# Designing a nanobody against a KTSC domain-containing protein

The site on this KTSC domain-containing protein mixes charged side chains with small nonpolar patches and exposed backbone. A binder has to cover the nonpolar surface while giving the polar groups it buries partners to replace water. Structures and outcomes here are all computed predictions, with no laboratory measurement behind them.

Target sequence: MPSTVIRAIAYREAAAELEVLFTTGRRYIYHDVPPAVADAFRAARIKGPHFNRHIRGRYRYVECVQD

Starting nanobody: DVQLVESGGGLVQAGGSLRLSCAASGFIIAESRMYWGRQAPGKGREWVSGISDGGGRTAYASSVKGRFTISRDNAKNTLYLQMNNLKPEDTALYYCVKRDYEPYGGSSRYIIKDYWGQGTQVTVSS

Here is the predicted structure of the unmutated complex.
Amino acid sequence: MPSTVIRAIAYREAAAELEVLFTTGRRYIYHDVPPAVADAFRAARIKGPHFNRHIRGRYRYVECVQD
Amino acid sequence: DVQLVESGGGLVQAGGSLRLSCAASGFIIAESRMYWGRQAPGKGREWVSGISDGGGRTAYASSVKGRFTISRDNAKNTLYLQMNNLKPEDTALYYCVKRDYEPYGGSSRYIIKDYWGQGTQVTVSS
């Protein structure tokens, strides 16, 4: 399904890294994300659709295990 | 085999400048995501600046934007941080950092592994 349920978002401006933790436990770090993109994502009322429209497929990323 | 050796720290008056260097060995700096981090007395570590693998993109903490510039010299395998208009709140131990992603078992996921140098002390007096 296109619906994506996001548990947490963290943005590290000094690294231009956007970290997204999904409710499935999957963790992605998106690279070279501009601050404006991260700010818009944080401000979105519904994170899943916003992620699918503006983040998914637009930035290089790695999937990382949780700590 | 990864080694990061910082230098160039010191005591400087507020408003002054310093240039930090990080000599890297055991890997090619131009192909790595590199960062400067710092730790002020009594505080946790924080990211200061980063430069992408390939070097096309740089990023800065808002507290240092316009004053600090990250760069590298690929021929010398060396990372730099030019620090201008230094303030007392910039006083910290500054670290060169290499971020790696190591494969996690047989999966398509990664473990984040950051290599930190020993650090170089920057002290800004008012």

Numbering runs sequentially along each chain, and every substitution is in the binder. Initially, the binder's CDR1 and CDR2 loops face the helical target residues Ala14 and Ala15, along with target His31, Asp32 and Arg60. CDR3 runs alongside target Val62 to Val65, pairing backbone with backbone.

## Round 1

Tyr35 to Leu, Tyr101 to Phe and Ser108 to Arg give a predicted poorer binder than the starting design. The lost tyrosine hydroxyls had hydrogen-bonded to target Glu17 and His31, respectively, while Ser108 only grazed target Glu63. Losing those bonds may matter, but the variant cannot be placed reliably, so its contacts are unknown.

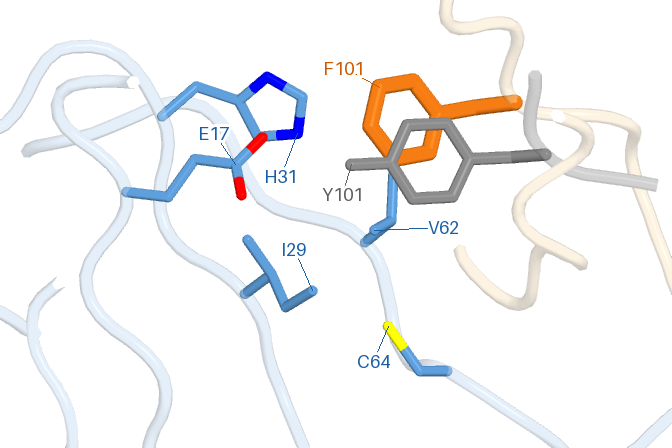
Tyr101 to Phe, with the old side chain gray, the new one orange, and target Glu17, Ile29, His31, Val62 and Cys64 blue. Only one of the repeated predictions is pictured each time, with dashes for its possible hydrogen bonds; a bond that most other predictions lack is treated as absent in the text.

## Round 2

With Asp53 to Glu, Pro103 to Arg and Tyr104 to Val in place, predicted binding stays level. Glutamate keeps the charge but loses the salt bridge to target Arg60, and valine retains little of tyrosine's contact with target Val65. Neither residue at 103 engages the target consistently. The lost contacts appear dispensable here, and the start remains the running best.

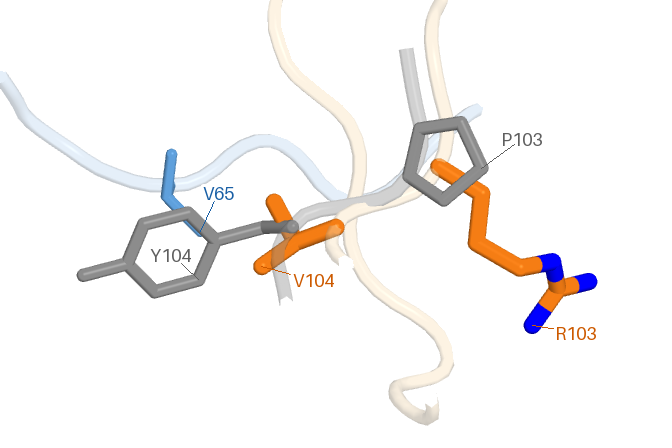
Tyr104 to Val and Pro103 to Arg, with target Val65.

## Round 3

The mutant carrying Gly55 to Val, Arg57 to Asn and Tyr104 to Val is predicted to be strongly affinity-reducing. It gives up the arginine that paired with target Asp32, and no dependable complex emerges. Gly55 made no lasting target contact, but CDR2 may need its backbone freedom.

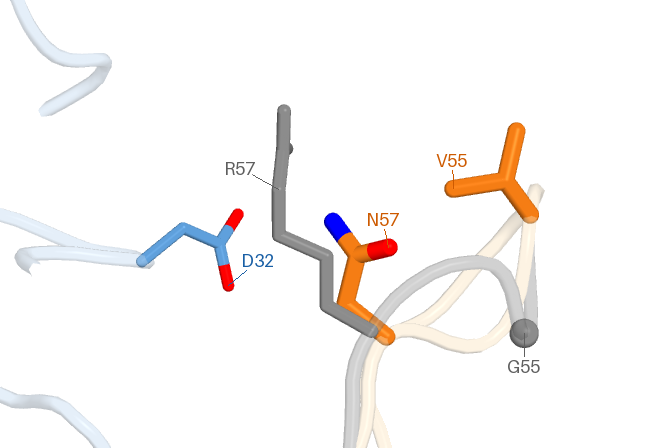
Arg57 to Asn and Gly55 to Val, overlaid on the earlier pose, with target Asp32.

## Round 4

With Arg57 to Ile, Tyr104 to Val and Ile112 to Val, computed affinity stays where it was. Ile57 rests against target Asp32 without the former salt bridge, suggesting that this charge pair is optional. Val104 still meets target Val65, while the shorter Val112 keeps target Cys64 but loses Ile29. Nothing carries forward.

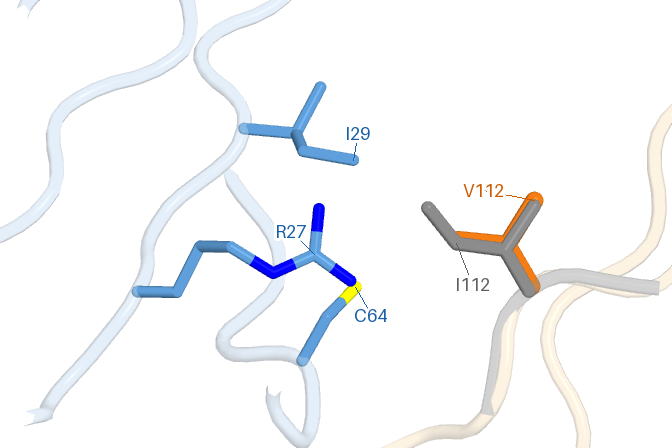
Ile112 to Val, with target Arg27, Ile29 and Cys64.

## Round 5

Gly50 to Leu, Ser52 to Thr and Arg57 to Phe, all in CDR2, give a binder predicted to be on par with the running best. Leu50 keeps the backbone hydrogen bond to target Ala14 and adds contact with Ala15. Thr52, like serine, only brushes target Asp32. Phe57 lies against target Ala16 and Asp32, so added packing may offset the lost salt bridge. The start is retained.

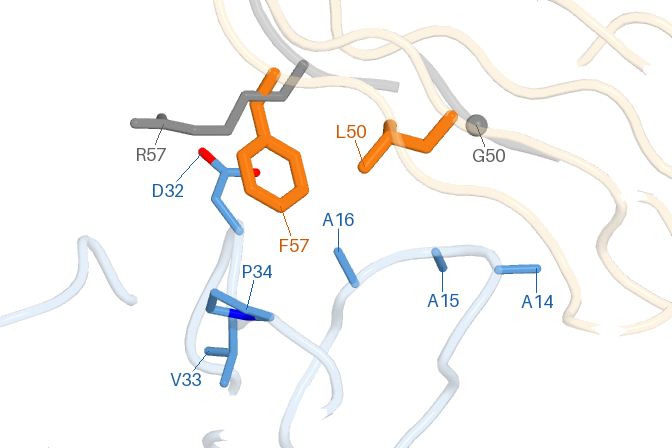
Arg57 to Phe and Gly50 to Leu, with target Ala14, Ala15, Ala16 and Asp32.

## Round 6

With Gly50 to Leu and Ser52 to Tyr in place, predicted binding falls sharply. No reliable binding geometry is found. Because Leu50 is tolerated in round 5, suspicion falls on Tyr52, whose ring may not fit where serine sat beside target Asp32.

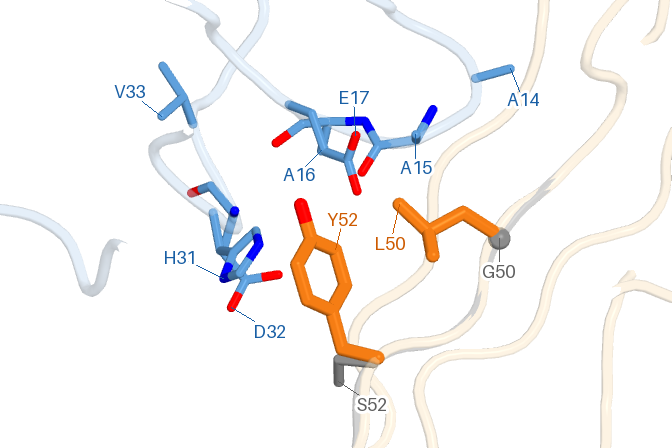
Ser52 to Tyr and Gly50 to Leu, overlaid on the earlier pose, with target Ala14, Ala15, His31 and Asp32.

## Round 7

The combination of Tyr101 to Trp, Tyr104 to Phe and Arg109 to Trp is computed to be strongly affinity-reducing. Tyr101 had fitted against target His31, Val62 and Cys64, Tyr104 against target Val65, and Arg109 had formed a salt bridge with target Glu63. Added bulk and lost charge could both hurt, though the new arrangement is too uncertain to tell.

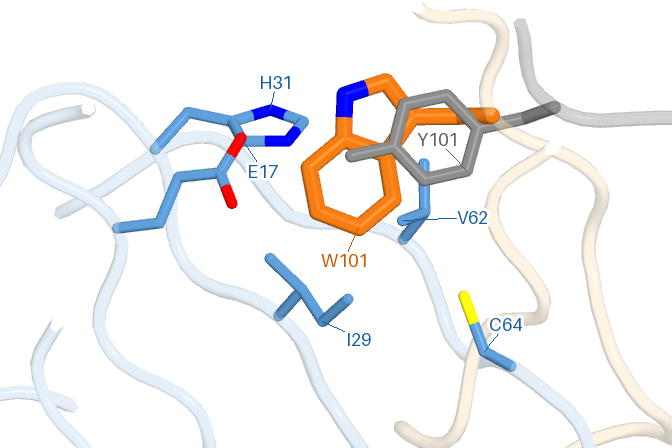
Tyr101 to Trp, overlaid on the earlier pose, with target His31, Val62 and Cys64.

## Round 8

With Arg57 to Ile and Ile111 to Arg, the predicted affinity for the target rises. Ile57 again touches target Asp32 without a salt bridge. In CDR3, where isoleucine only skimmed target Val65, Arg111 reaches the carboxylate of target Asp67. That new charge pair plausibly helps, although neither substitution is tested alone. Both carry forward in the new running best.

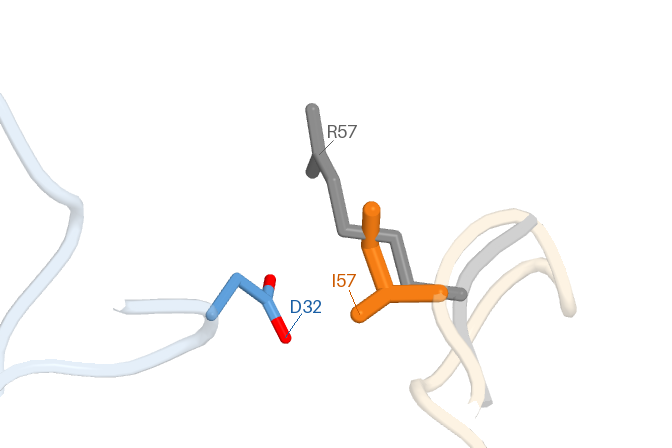
Arg57 to Ile, with target Asp32.

## Round 9

Arg33 to Lys, Tyr101 to Val and Arg109 to Asn give a predicted far poorer binder than the running best. The replaced side chains had engaged target Asp32, His31 and Glu63, respectively, among other residues. Shortening them together probably weakens both CDR1 and CDR3, but there is no trustworthy complex to inspect.

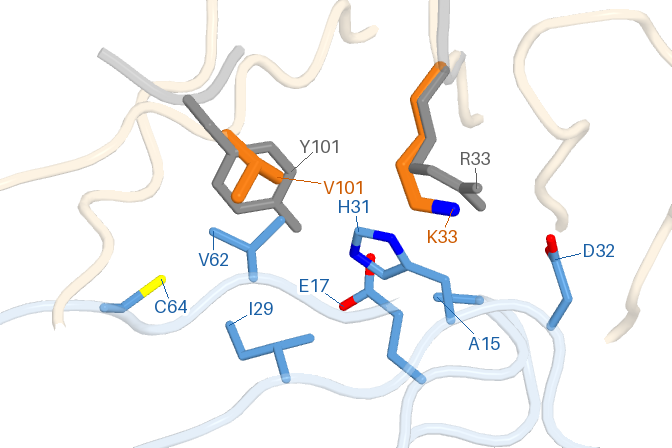
Tyr101 to Val and Arg33 to Lys, overlaid on the earlier pose, with target Glu17, His31, Asp32 and Val62.

## Round 10

With Gly50 to Val and Tyr101 to Ile in place, modelled binding falls. Val50 adds packing against target Ala15, and binder Arg33 and Trp47 gain contacts around that helix as binder Ala59 loses its own. Ile101 keeps target Val62 but loses Cys64 and His31, including the hydrogen bond. That loss seems to outweigh any gain at the helix.

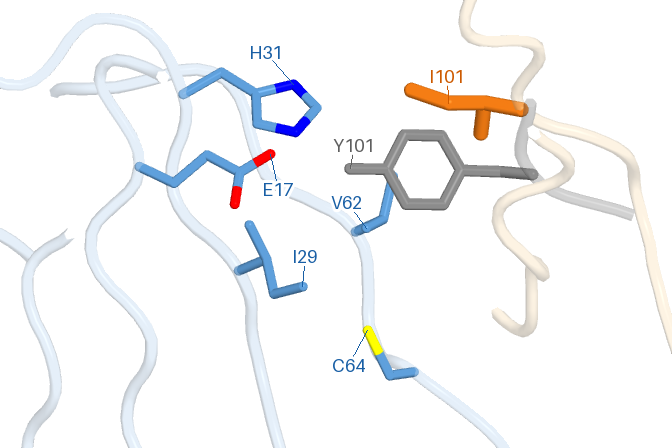
Tyr101 to Ile, with target His31, Val62 and Cys64.

## Round 11

The mutant with Arg33 to Thr, Asp53 to Glu and Ile57 to Tyr is predicted to be affinity-reducing. Thr33 loses the packing against target His31 and the salt bridge to Asp32, and Glu53 lets go of target Arg60. Tyr57 adds contact with target Ala16. Since round 2 tolerates Glu53, losing Arg33 is a likelier cause.

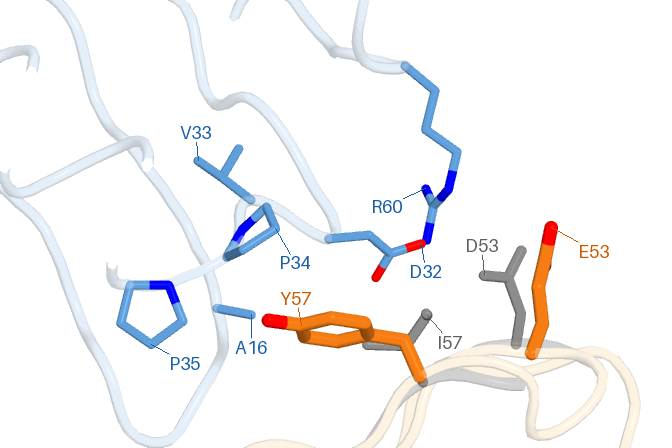
Ile57 to Tyr and Asp53 to Glu, with target Ala16, Asp32 and Arg60.

## Round 12

With Arg33 to Lys and Arg109 to Ser, expected affinity falls. Lys33 forms salt bridges with target Glu17 and Asp32 and hydrogen-bonds to target His31 and the Ala15 backbone. Ser109 still touches target Glu63 but no longer reaches Val65. That loss may count, but with lysine so well connected, the contacts do not readily explain the decline.

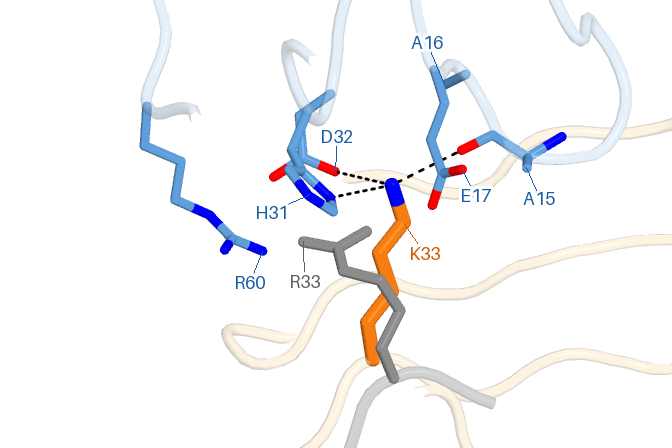
Arg33 to Lys, with target Ala15, Glu17, His31 and Asp32.

## Round 13

Arg33 to Tyr, Tyr101 to Ile and Arg109 to Tyr yield a binder expected to be much poorer than the running best. Its position on the target is unresolved. It lacks both the positive charge that paired with target Asp32 and the hydroxyl that bonded to target His31, and the new rings apparently cannot compensate.

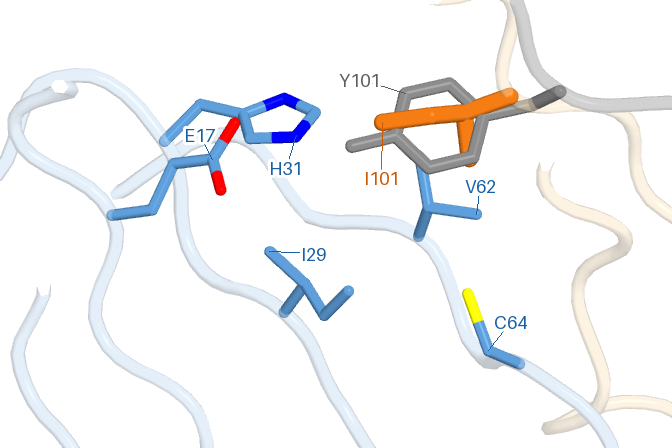
Tyr101 to Ile, overlaid on the earlier pose, with target His31, Val62 and Cys64.

## Round 14

With Tyr35 to Leu, Asp53 to Asn and Arg111 to Lys in place, predicted binding holds level. Leu35 keeps target Ala15 but loses the hydrogen bond to Glu17, and the salt bridges to target Arg60 and Asp67 disappear. Binder Tyr101 now bonds to target Glu17, perhaps compensating in a way that Phe101 cannot in round 1. The round 8 design remains the running best.

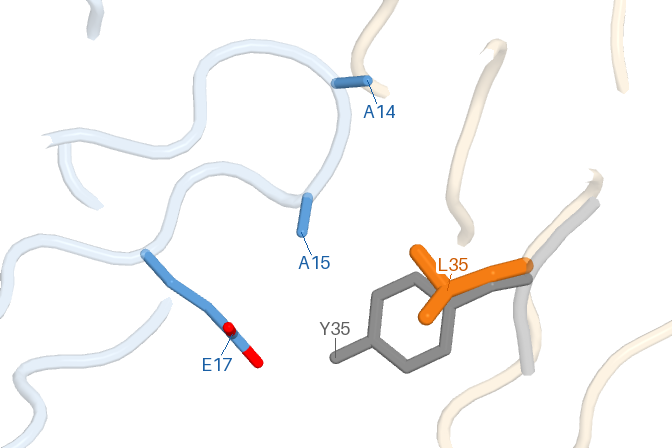
Tyr35 to Leu, with target Ala14, Ala15 and Glu17.

## Round 15

The combination of Gly50 to Val, Tyr104 to Val and Tyr110 to Phe is predicted to be strongly affinity-enhancing. Val50 adds nonpolar contact with the methyl group of target Ala15. As in round 10, binder Arg33 gains hydrogen bonds to the backbone of target Ala15 and Ala16, and binder Trp47 meets target Ala14 while binder Ala59 loses its packing.

Val104 maintains contact with target Val65, and Phe110 preserves both the packing against target Val62 and the backbone pairing with Glu63 and Val65. A closer fit at the helix, this time with Tyr101 intact, is a plausible explanation, though no substitution is isolated. All three carry forward in the new running best.

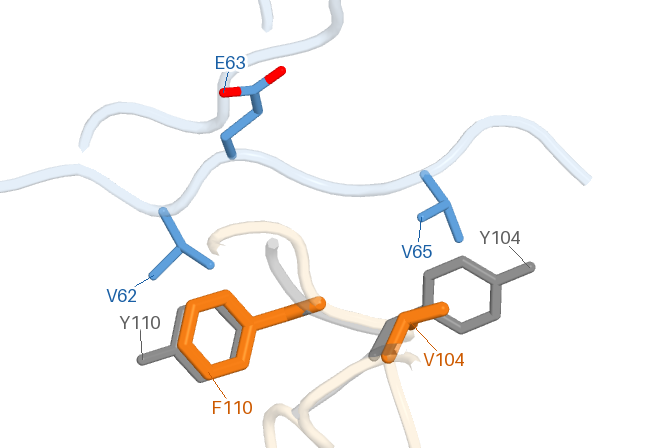
Tyr110 to Phe and Tyr104 to Val, with target Val62, Glu63 and Val65.

## Round 16

With Val50 to Thr, Asp53 to Ser and Tyr101 to Trp, computed affinity falls steeply. Thr50 keeps valine's contacts, but Ser53 loses target Arg60. Trp101 adds target Ile29 while giving up the hydrogen bond to His31. Binder Arg33 also loses its bonds to the target backbone, so extra ring contact seems a poor exchange for these polar interactions.

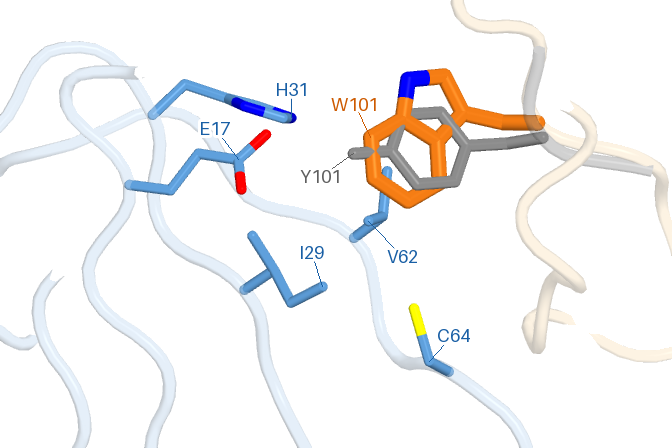
Tyr101 to Trp, with target Ile29, His31, Val62 and Cys64.

## Round 17

Tyr35 to Asn, Asp53 to Pro and Arg111 to Gly give a predicted far poorer binder than the running best. Tyr35 had engaged target Ala15 and Glu17, Asp53 target Arg60, and Arg111, by this stage, target Val65. No credible complex forms in the prediction. Besides removing those side chains, the substitutions may distort CDR2 through proline and loosen CDR3 through glycine.

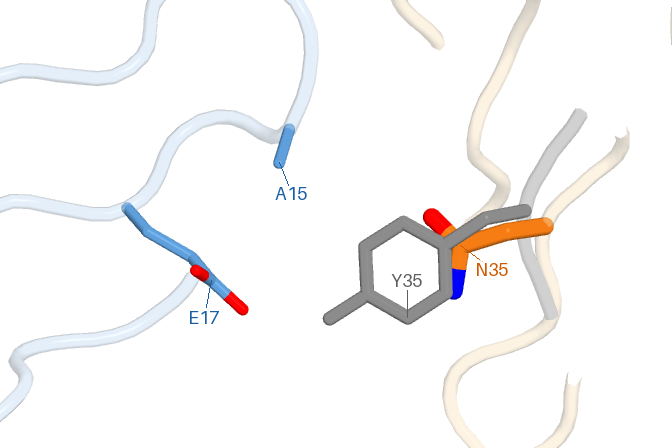
Tyr35 to Asn, with target Ala15 and Glu17.

## Round 18

With Val50 to Tyr, Ala59 to Val and Arg109 to Asn in place, modelled binding drops markedly. Val50 and Ala59 sat close to the target helix around Ala14, where larger side chains may crowd. Asparagine also lacks the reach that arginine used along target Glu63 and Val65. The variant's placement is too uncertain to separate these explanations.

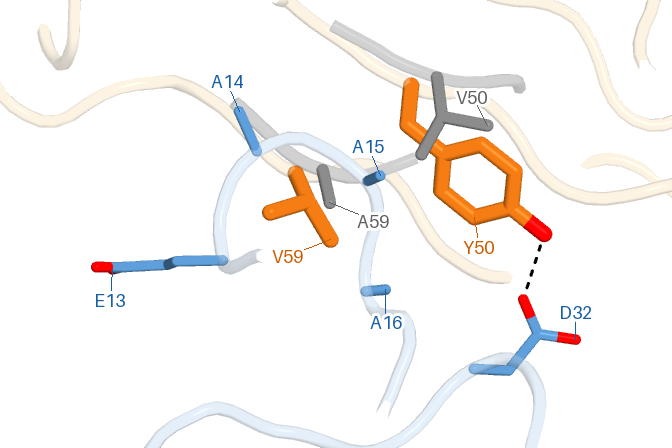
Val50 to Tyr and Ala59 to Val, with target Glu13, Ala14, Ala15 and Ala16.

## Round 19

The mutant carrying Arg33 to Phe, Tyr35 to Asn and Tyr101 to Gln is predicted to be strongly affinity-reducing. The original residues supplied polar partners for target Asp32, Glu17 and His31, respectively. Phenylalanine cannot form a salt bridge and the amides lack tyrosine's packing surface, which may be why no convincing complex appears.

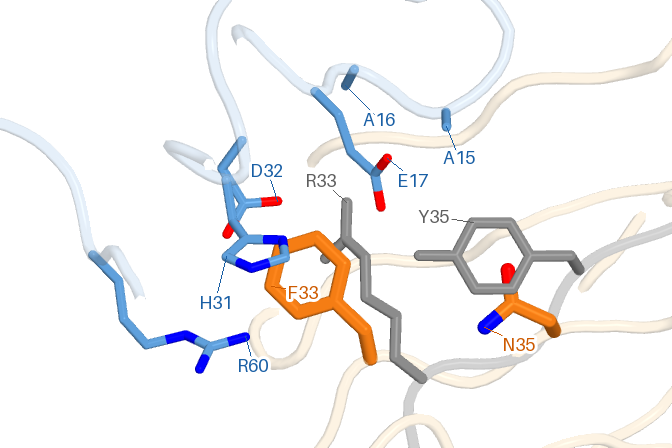
Arg33 to Phe and Tyr35 to Asn, with target Ala15, Glu17, His31 and Asp32.

## The resulting design

The overall best is the round 15 design, which carries Gly50 to Val, Arg57 to Ile, Tyr104 to Val, Tyr110 to Phe and Ile111 to Arg. It is predicted to bind far better than the start, with moderate confidence in the modelled interface.

Final sequence: DVQLVESGGGLVQAGGSLRLSCAASGFIIAESRMYWGRQAPGKGREWVSVISDGGGITAYASSVKGRFTISRDNAKNTLYLQMNNLKPEDTALYYCVKRDYEPVGGSSRFRIKDYWGQGTQVTVSS

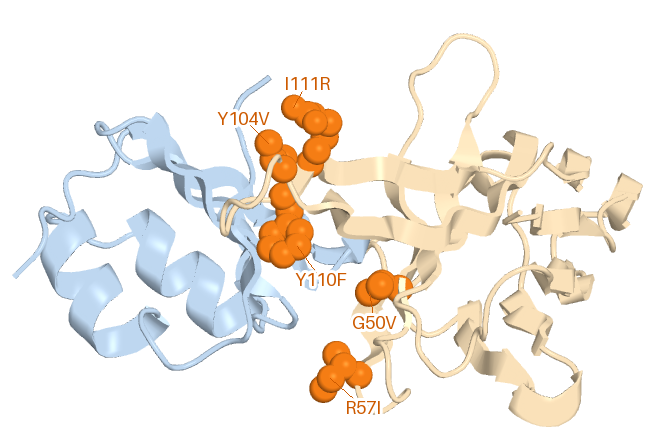
The whole final complex, with the target pale blue, the binder pale orange and the side chains that differ from the start as orange spheres.

## What this target wants from a binder

The predictions favor central side chains that combine packing with polar bonds. Binder Tyr101 lays its ring against target His31, Val62 and Cys64 and hydrogen-bonds to the histidine. Binder Arg33 links target Asp32 to the backbone of Ala15 and Ala16, while the long binder Arg109 lies along target Glu63 and Val65. Every round replacing any of these three fares worse, though always alongside other substitutions.

Near the target helix, the favored design has a compact, nonpolar valine at binder position 50, with binder Tyr35 and Arg99 satisfying target Glu17. In CDR3, binder Phe110 pairs its backbone with the target strand, Val104 and Arg111 cover target Val65, and Ile112 covers target Ile29 and Cys64. Some salt bridges look negotiable: isoleucine serves at binder position 57, and the charge pair made by binder Asp53 can go without a net predicted cost.

The predictions argue against tyrosine at binder positions 50 or 52, asparagine at 35, and changes likely to alter loop shape, such as proline at 53, valine at 55 or glycine at 111. Each of these cautions is inferred from substitutions made in combination.